# Reshaping a nanobody interface on an L,D-transpeptidase domain

A site built largely from loops poses an awkward chemical problem. Exposed backbone groups and charged side chains lie beside prolines and aromatic rings, so a binder must cover nonpolar surface while replacing the hydrogen bonds that polar groups made with water. The target here, an L,D-TPase catalytic domain-containing protein from Bacillales, presented such a site.

Target sequence: MRRSLLVGLLLAVLVGTPFRTGAETKPLVIVNKAINKLALVRDGRIEAVYPVATGVNAELTPEGLFTVTVKAENPYYRKKGIPGGAPNNPLGTRWIGFNARGTDGRIYGVHGTNNPASIGSYVSQGCVRMHNRDVEHLYERVPIGARVLILRSHEPFSAIAKRYGAVR

Starting nanobody: EVQLVESGGGLVQPGGSLTLSCAASGFTFSSSLMAWYRQAPGKKRELVAGINPGGKLYYMDSVKGRFTISRDNAKNSVYLQMNSLRAEDTAVYYCAADFGDGPVFERYWGQGTLVTVSS

The structures and the effect of every mutation were inferred by computational prediction, not measured. Each mutant was built on the running best, initially the starting nanobody, and compared with it. Residues are numbered sequentially along each chain, not by an antibody scheme.

## Y to I at position 58

Changing Y to I at position 58, in CDR2, was predicted to impair binding severely. The tyrosine had rested against target I82 and P83, whereas the mutant could not be placed reliably on the target. Isoleucine is hydrophobic but lacks the flat face that a ring can lay against proline, which may explain the loss. Y58 stayed.

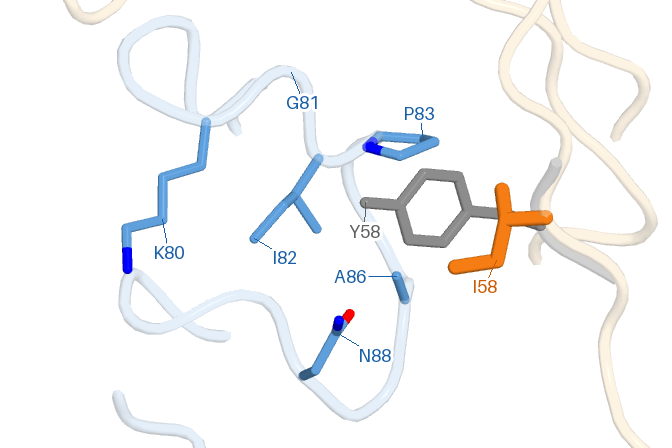
Y to I at position 58, with the old side chain in gray, the new one in orange and target residues, including I82 and P83, in blue. Here and below, any dashes link polar atoms that lie close in one sampled model; some don't hold up in repeat predictions, and the text doesn't count them.

## G to Y at position 100

With G to Y at position 100, in CDR3, the modelled interaction got much weaker. The glycine backbone had hydrogen-bonded to target R78, and no dependable binding geometry emerged for the mutant. A bulky ring may have crowded the loop or disfavored a bend accessible to glycine, which was retained.

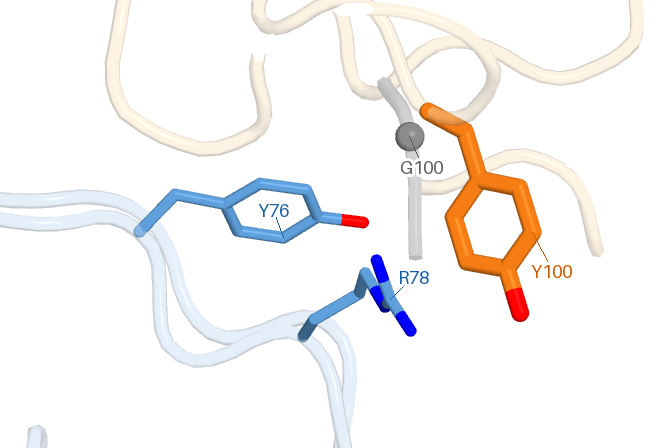
G to Y at position 100, beside target Y76 and R78.

## Y to E at position 58

The mutation Y to E at position 58 was expected to hurt badly and was dropped. It left the position of the nanobody uncertain. Glutamate put a charge where the ring had met target I82 and P83, nonpolar side chains unlikely to compensate a carboxylate for losing water.

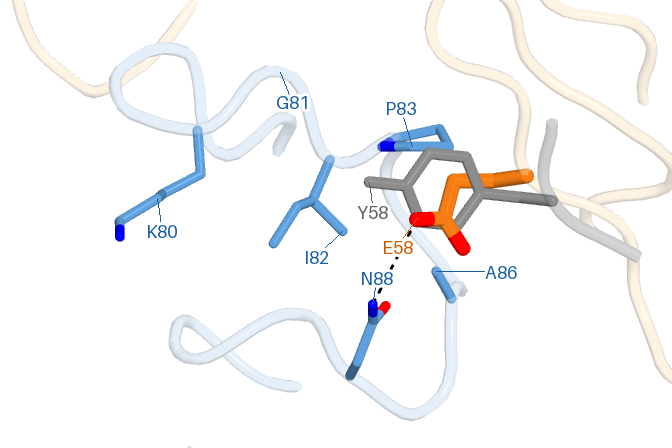
Y to E at position 58, near target I82, P83 and A86.

## E to T at position 106

Substituting E to T at position 106, in CDR3, was predicted to improve binding. The glutamate had no consistent partner, but threonine hydrogen-bonded to target R106. Hydrogen bonds to the target backbone also appeared elsewhere: from binder Y58 to G81, from the backbone of binder P103 to R78, and from binder R107 to E73.

Although glutamate might seem the natural match for arginine, a short polar side chain apparently fitted the geometry better. This mutant became the running best.

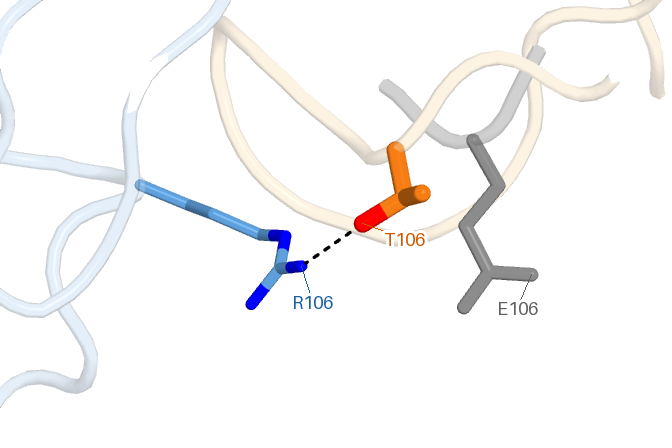
E to T at position 106, with target R106.

## D to A at position 98

The CDR3 mutation D to A at position 98 was predicted to destabilize the complex greatly. Aspartate had lain against target Y76, and the alanine mutant had no trustworthy bound arrangement. A methyl group may have been too small to preserve that contact, or the carboxylate may have helped shape the loop. D98 remained.

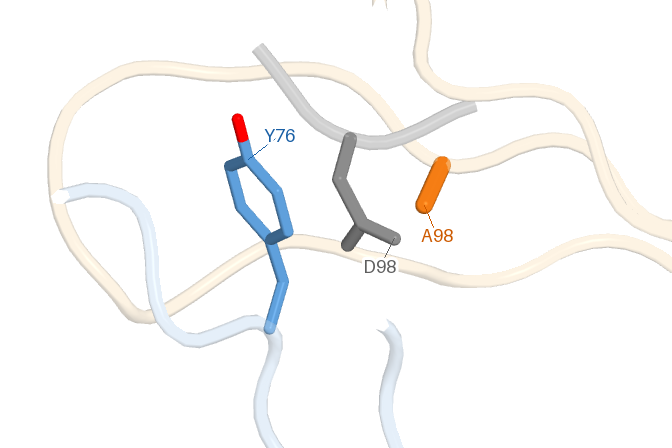
D to A at position 98, next to target Y76.

## P to M at position 103

After P to M at position 103, in CDR3, the modelled interaction got stronger. Proline had touched target R106 and I107 and shared a backbone hydrogen bond with target R78. Methionine instead reached target L91 and W95, while its backbone paired with that of target R106.

A salt bridge between binder K44 and target E136 disappeared, as did the hydrogen bonds from binder Y58 to target G81 and binder G100 to target R78. Fitting a long, flexible side chain against hydrophobic surface plausibly outweighed these losses. M103 was carried forward with T106.

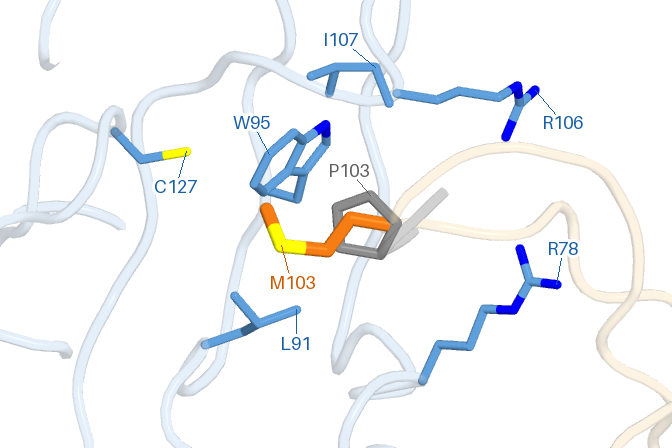
P to M at position 103, among target R78, L91, W95 and R106.

## Y to V at position 58

Exchanging Y to V at position 58 was predicted to diminish binding sharply. In the running best, tyrosine now contacted target P83 and A86 and hydrogen-bonded to target N88. Valine kept only the P83 contact, suggesting that a small branched group covered too little of this loop. The mutation was not kept.

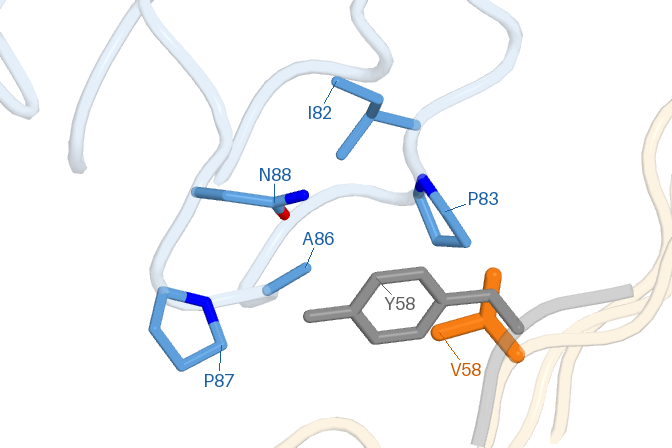
Y to V at position 58, with target P83, A86 and N88.

## P to L at position 53

In CDR2, P to L at position 53 was expected to hurt. Proline had only grazed target Y76, and leucine found no lasting contact. Binder K44 also came close to the similarly charged target R94. That repulsion or the loss of proline's rigidity may have contributed, but the local contacts explained little. Proline stayed.

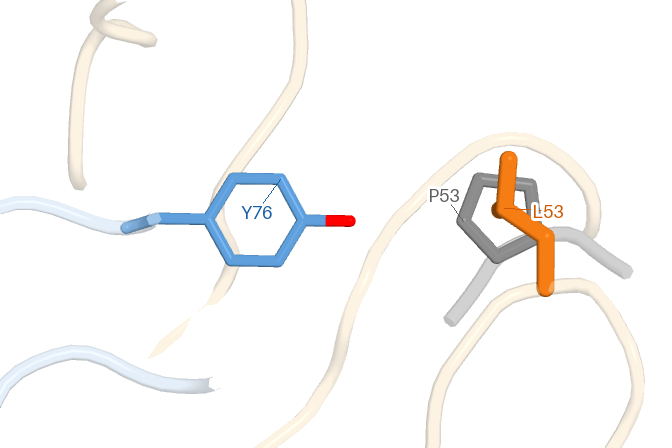
P to L at position 53, shown with target Y76.

## D to V at position 98

With D to V at position 98, the modelled interaction became far weaker. Aspartate had contacted target Y76, but the mutant could not be positioned with confidence and was discarded. As with alanine, a small nonpolar group seemed unable to do the aspartate's job.

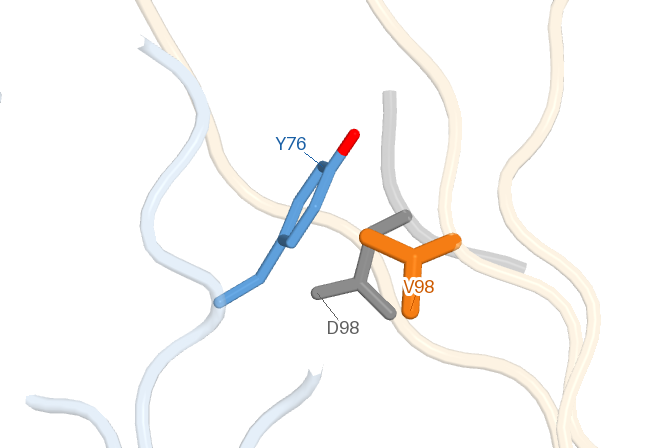
D to V at position 98, beside target Y76.

## Y to F at position 58

The mutation Y to F at position 58 was predicted to leave binding essentially unchanged. Phenylalanine gave up the hydrogen bond to target N88 and the contact with A86, lying instead along target G81, I82 and P83. Set beside isoleucine, glutamate and valine, this suggested that the ring mattered and the hydroxyl was dispensable. The running best kept tyrosine.

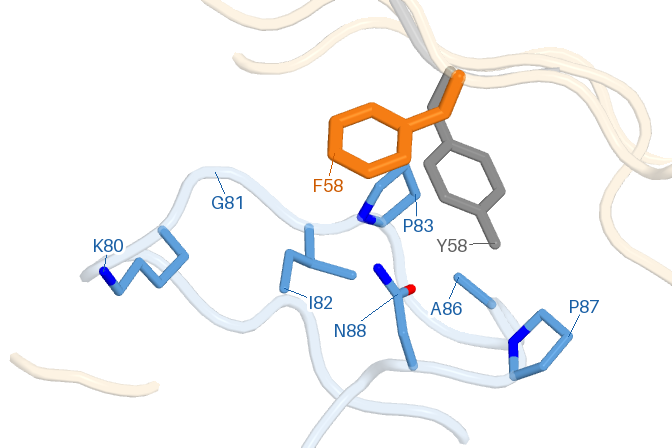
Y to F at position 58, alongside target G81, I82, P83 and N88.

## F to G at position 105

Changing F to G at position 105, in CDR3, was predicted to boost binding substantially. Phenylalanine had leaned on target Y76 and R78, whereas glycine used its backbone to hydrogen-bond to target R106. Binder V104 lost its own bond to that arginine, but the backbones of binder G100 and M103 bonded to target R78, and binder N52 to the backbone of target G81.

A side chain can touch the target and still carry a cost: this ring may have kept the loop from settling into a better hydrogen-bonding arrangement. G105 joined the running best.

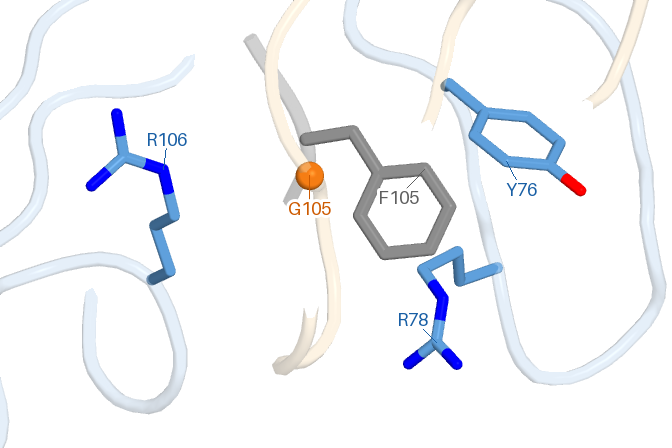
F to G at position 105, with target Y76, R78 and R106.

## G to Y at position 105

Introducing G to Y at position 105 was predicted to impair binding. Tyrosine contacted target Y76 and R78 and hydrogen-bonded to the latter, replacing glycine's bond to target R106. Binder K56 and Y58 gained hydrogen bonds to target K80 and N88, respectively, but binder N52 and G100 lost theirs. The new contacts apparently did not repay the rearrangement, and glycine stayed.

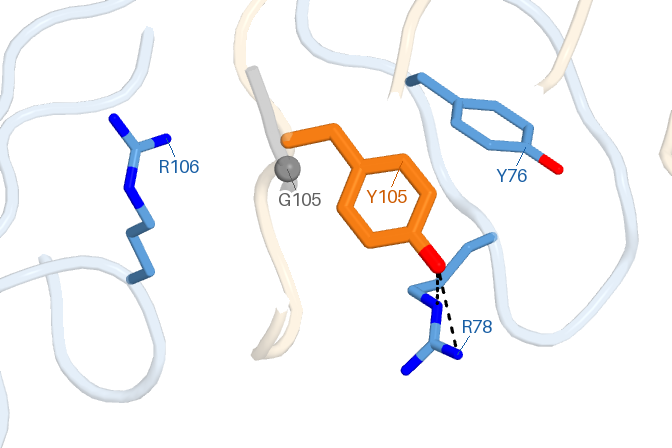
G to Y at position 105, near target Y76, R78 and R106.

## T to F at position 106

The mutation T to F at position 106 was predicted to destabilize the complex markedly. Phenylalanine met target Y76 and bonded to target R106 through its backbone, but the nanobody shifted. Binder K44 formed a salt bridge with target E73, and binder L33 moved from target P83 to R78. Binder Y37 and L47 lost their respective holds on target G84 and G85. Accommodating the ring seemed to pull the framework off this loop, and T106 was retained.

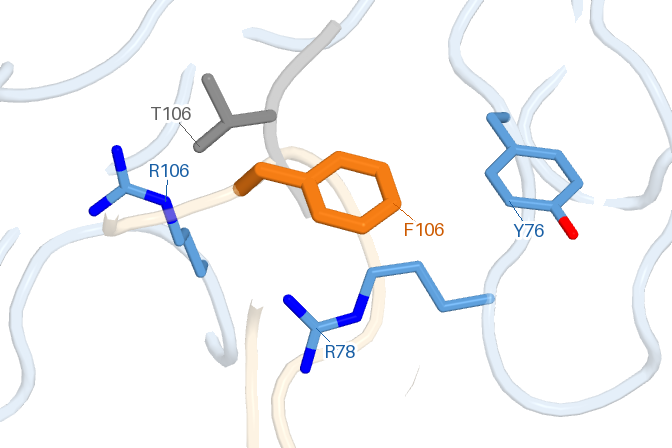
T to F at position 106, among target Y76, R78 and R106.

## G to K at position 105

Swapping G to K at position 105 was expected to hurt greatly. Lysine lay against target Y76 and R78, bringing its positive charge close to the arginine's. As with tyrosine, glycine's bond to target R106 vanished, along with the hydrogen bonds of binder N52 and G100. Repulsion probably added to the cost of bulk, and the mutant was set aside.

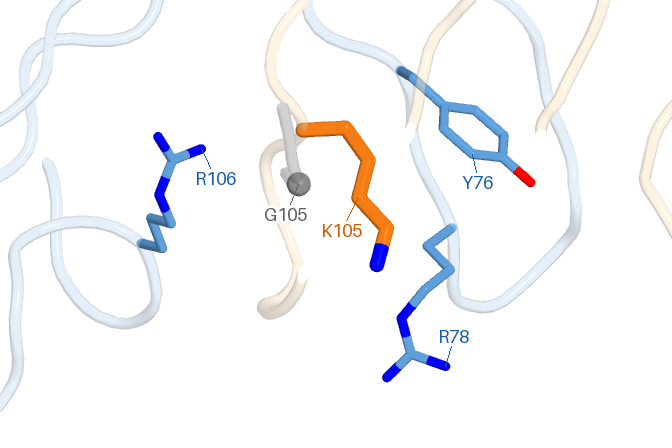
G to K at position 105, beside target Y76, R78 and R106.

## D to M at position 98

Following D to M at position 98, the modelled interaction got weaker. Methionine preserved the contact with target Y76, and the backbones of binder V104 and G105 gained hydrogen bonds, but V104 no longer nestled against target P75 and R106. A longer nonpolar side chain thus appeared to replace aspartate only in part, perhaps because it altered the seating of CDR3. D98 stayed.

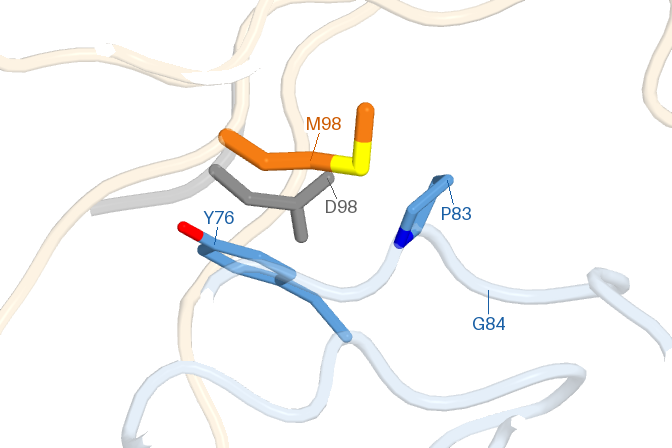
D to M at position 98, with target Y76, P83 and G84.

## R to I at position 107

In CDR3, R to I at position 107 was predicted to diminish binding strongly. Arginine had hydrogen-bonded to the backbone of target E73 and N74, while isoleucine made no stable contact. Binder N52 also parted from target G81, and binder M103 from target C127. Arginine's reach and hydrogen-bond donors probably helped anchor the wider interface, and it was retained.

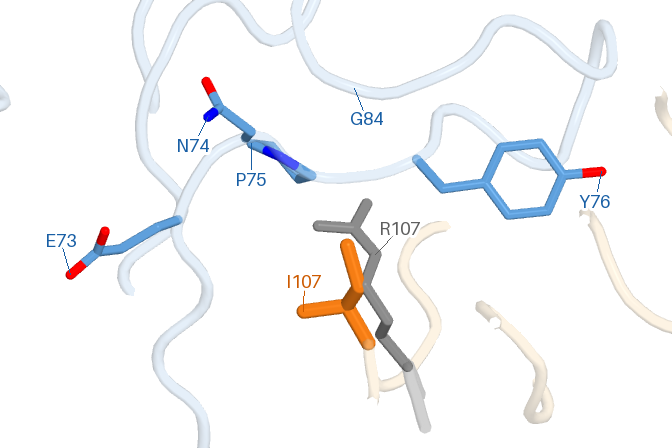
R to I at position 107, near target E73, N74 and P75.

## The design carrying M103, G105 and T106

The best design overall combined E to T at position 106, P to M at position 103 and F to G at position 105. Together they were predicted to improve binding greatly over the start, and the interface was modelled with confidence.

Final nanobody: EVQLVESGGGLVQPGGSLTLSCAASGFTFSSSLMAWYRQAPGKKRELVAGINPGGKLYYMDSVKGRFTISRDNAKNSVYLQMNSLRAEDTAVYYCAADFGDGMVGTRYWGQGTLVTVSS

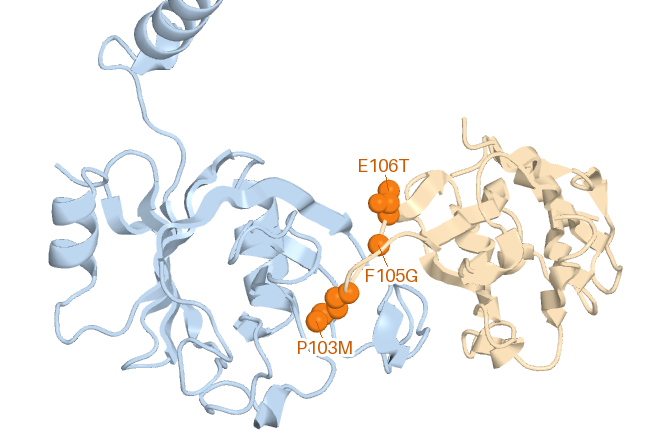
The whole final complex, with the target in pale blue, the binder in pale orange and side chains that differ from the start as orange spheres.

## What this target wants from a binder

The predictions favored a CDR3 that combined hydrophobic contact with backbone hydrogen bonding. A long, flexible M103 reached target Y77, L91, W95 and C127, while its neighbor V104 covered target P75, W95 and R106. Glycines at binder positions 100, 102 and 105 offered their backbones to target R78 or R106. The loop also did best with aspartate at 98 against target Y76, a small polar threonine at 106, and arginine at 107 reaching the backbone of target E73 and N74.

Along the target loop from G81 to P87, the models favored an aromatic ring, Y or F, at binder position 58. Binder L33, Y37, L47, N52 and M60 also contacted this stretch, although they were never varied.

The predictions argued against nonaromatic residues at binder position 58, bulk at 100, 105 or 106, positive charge beside target R78, nonpolar replacements for binder D98 or R107, and leucine in place of binder P53.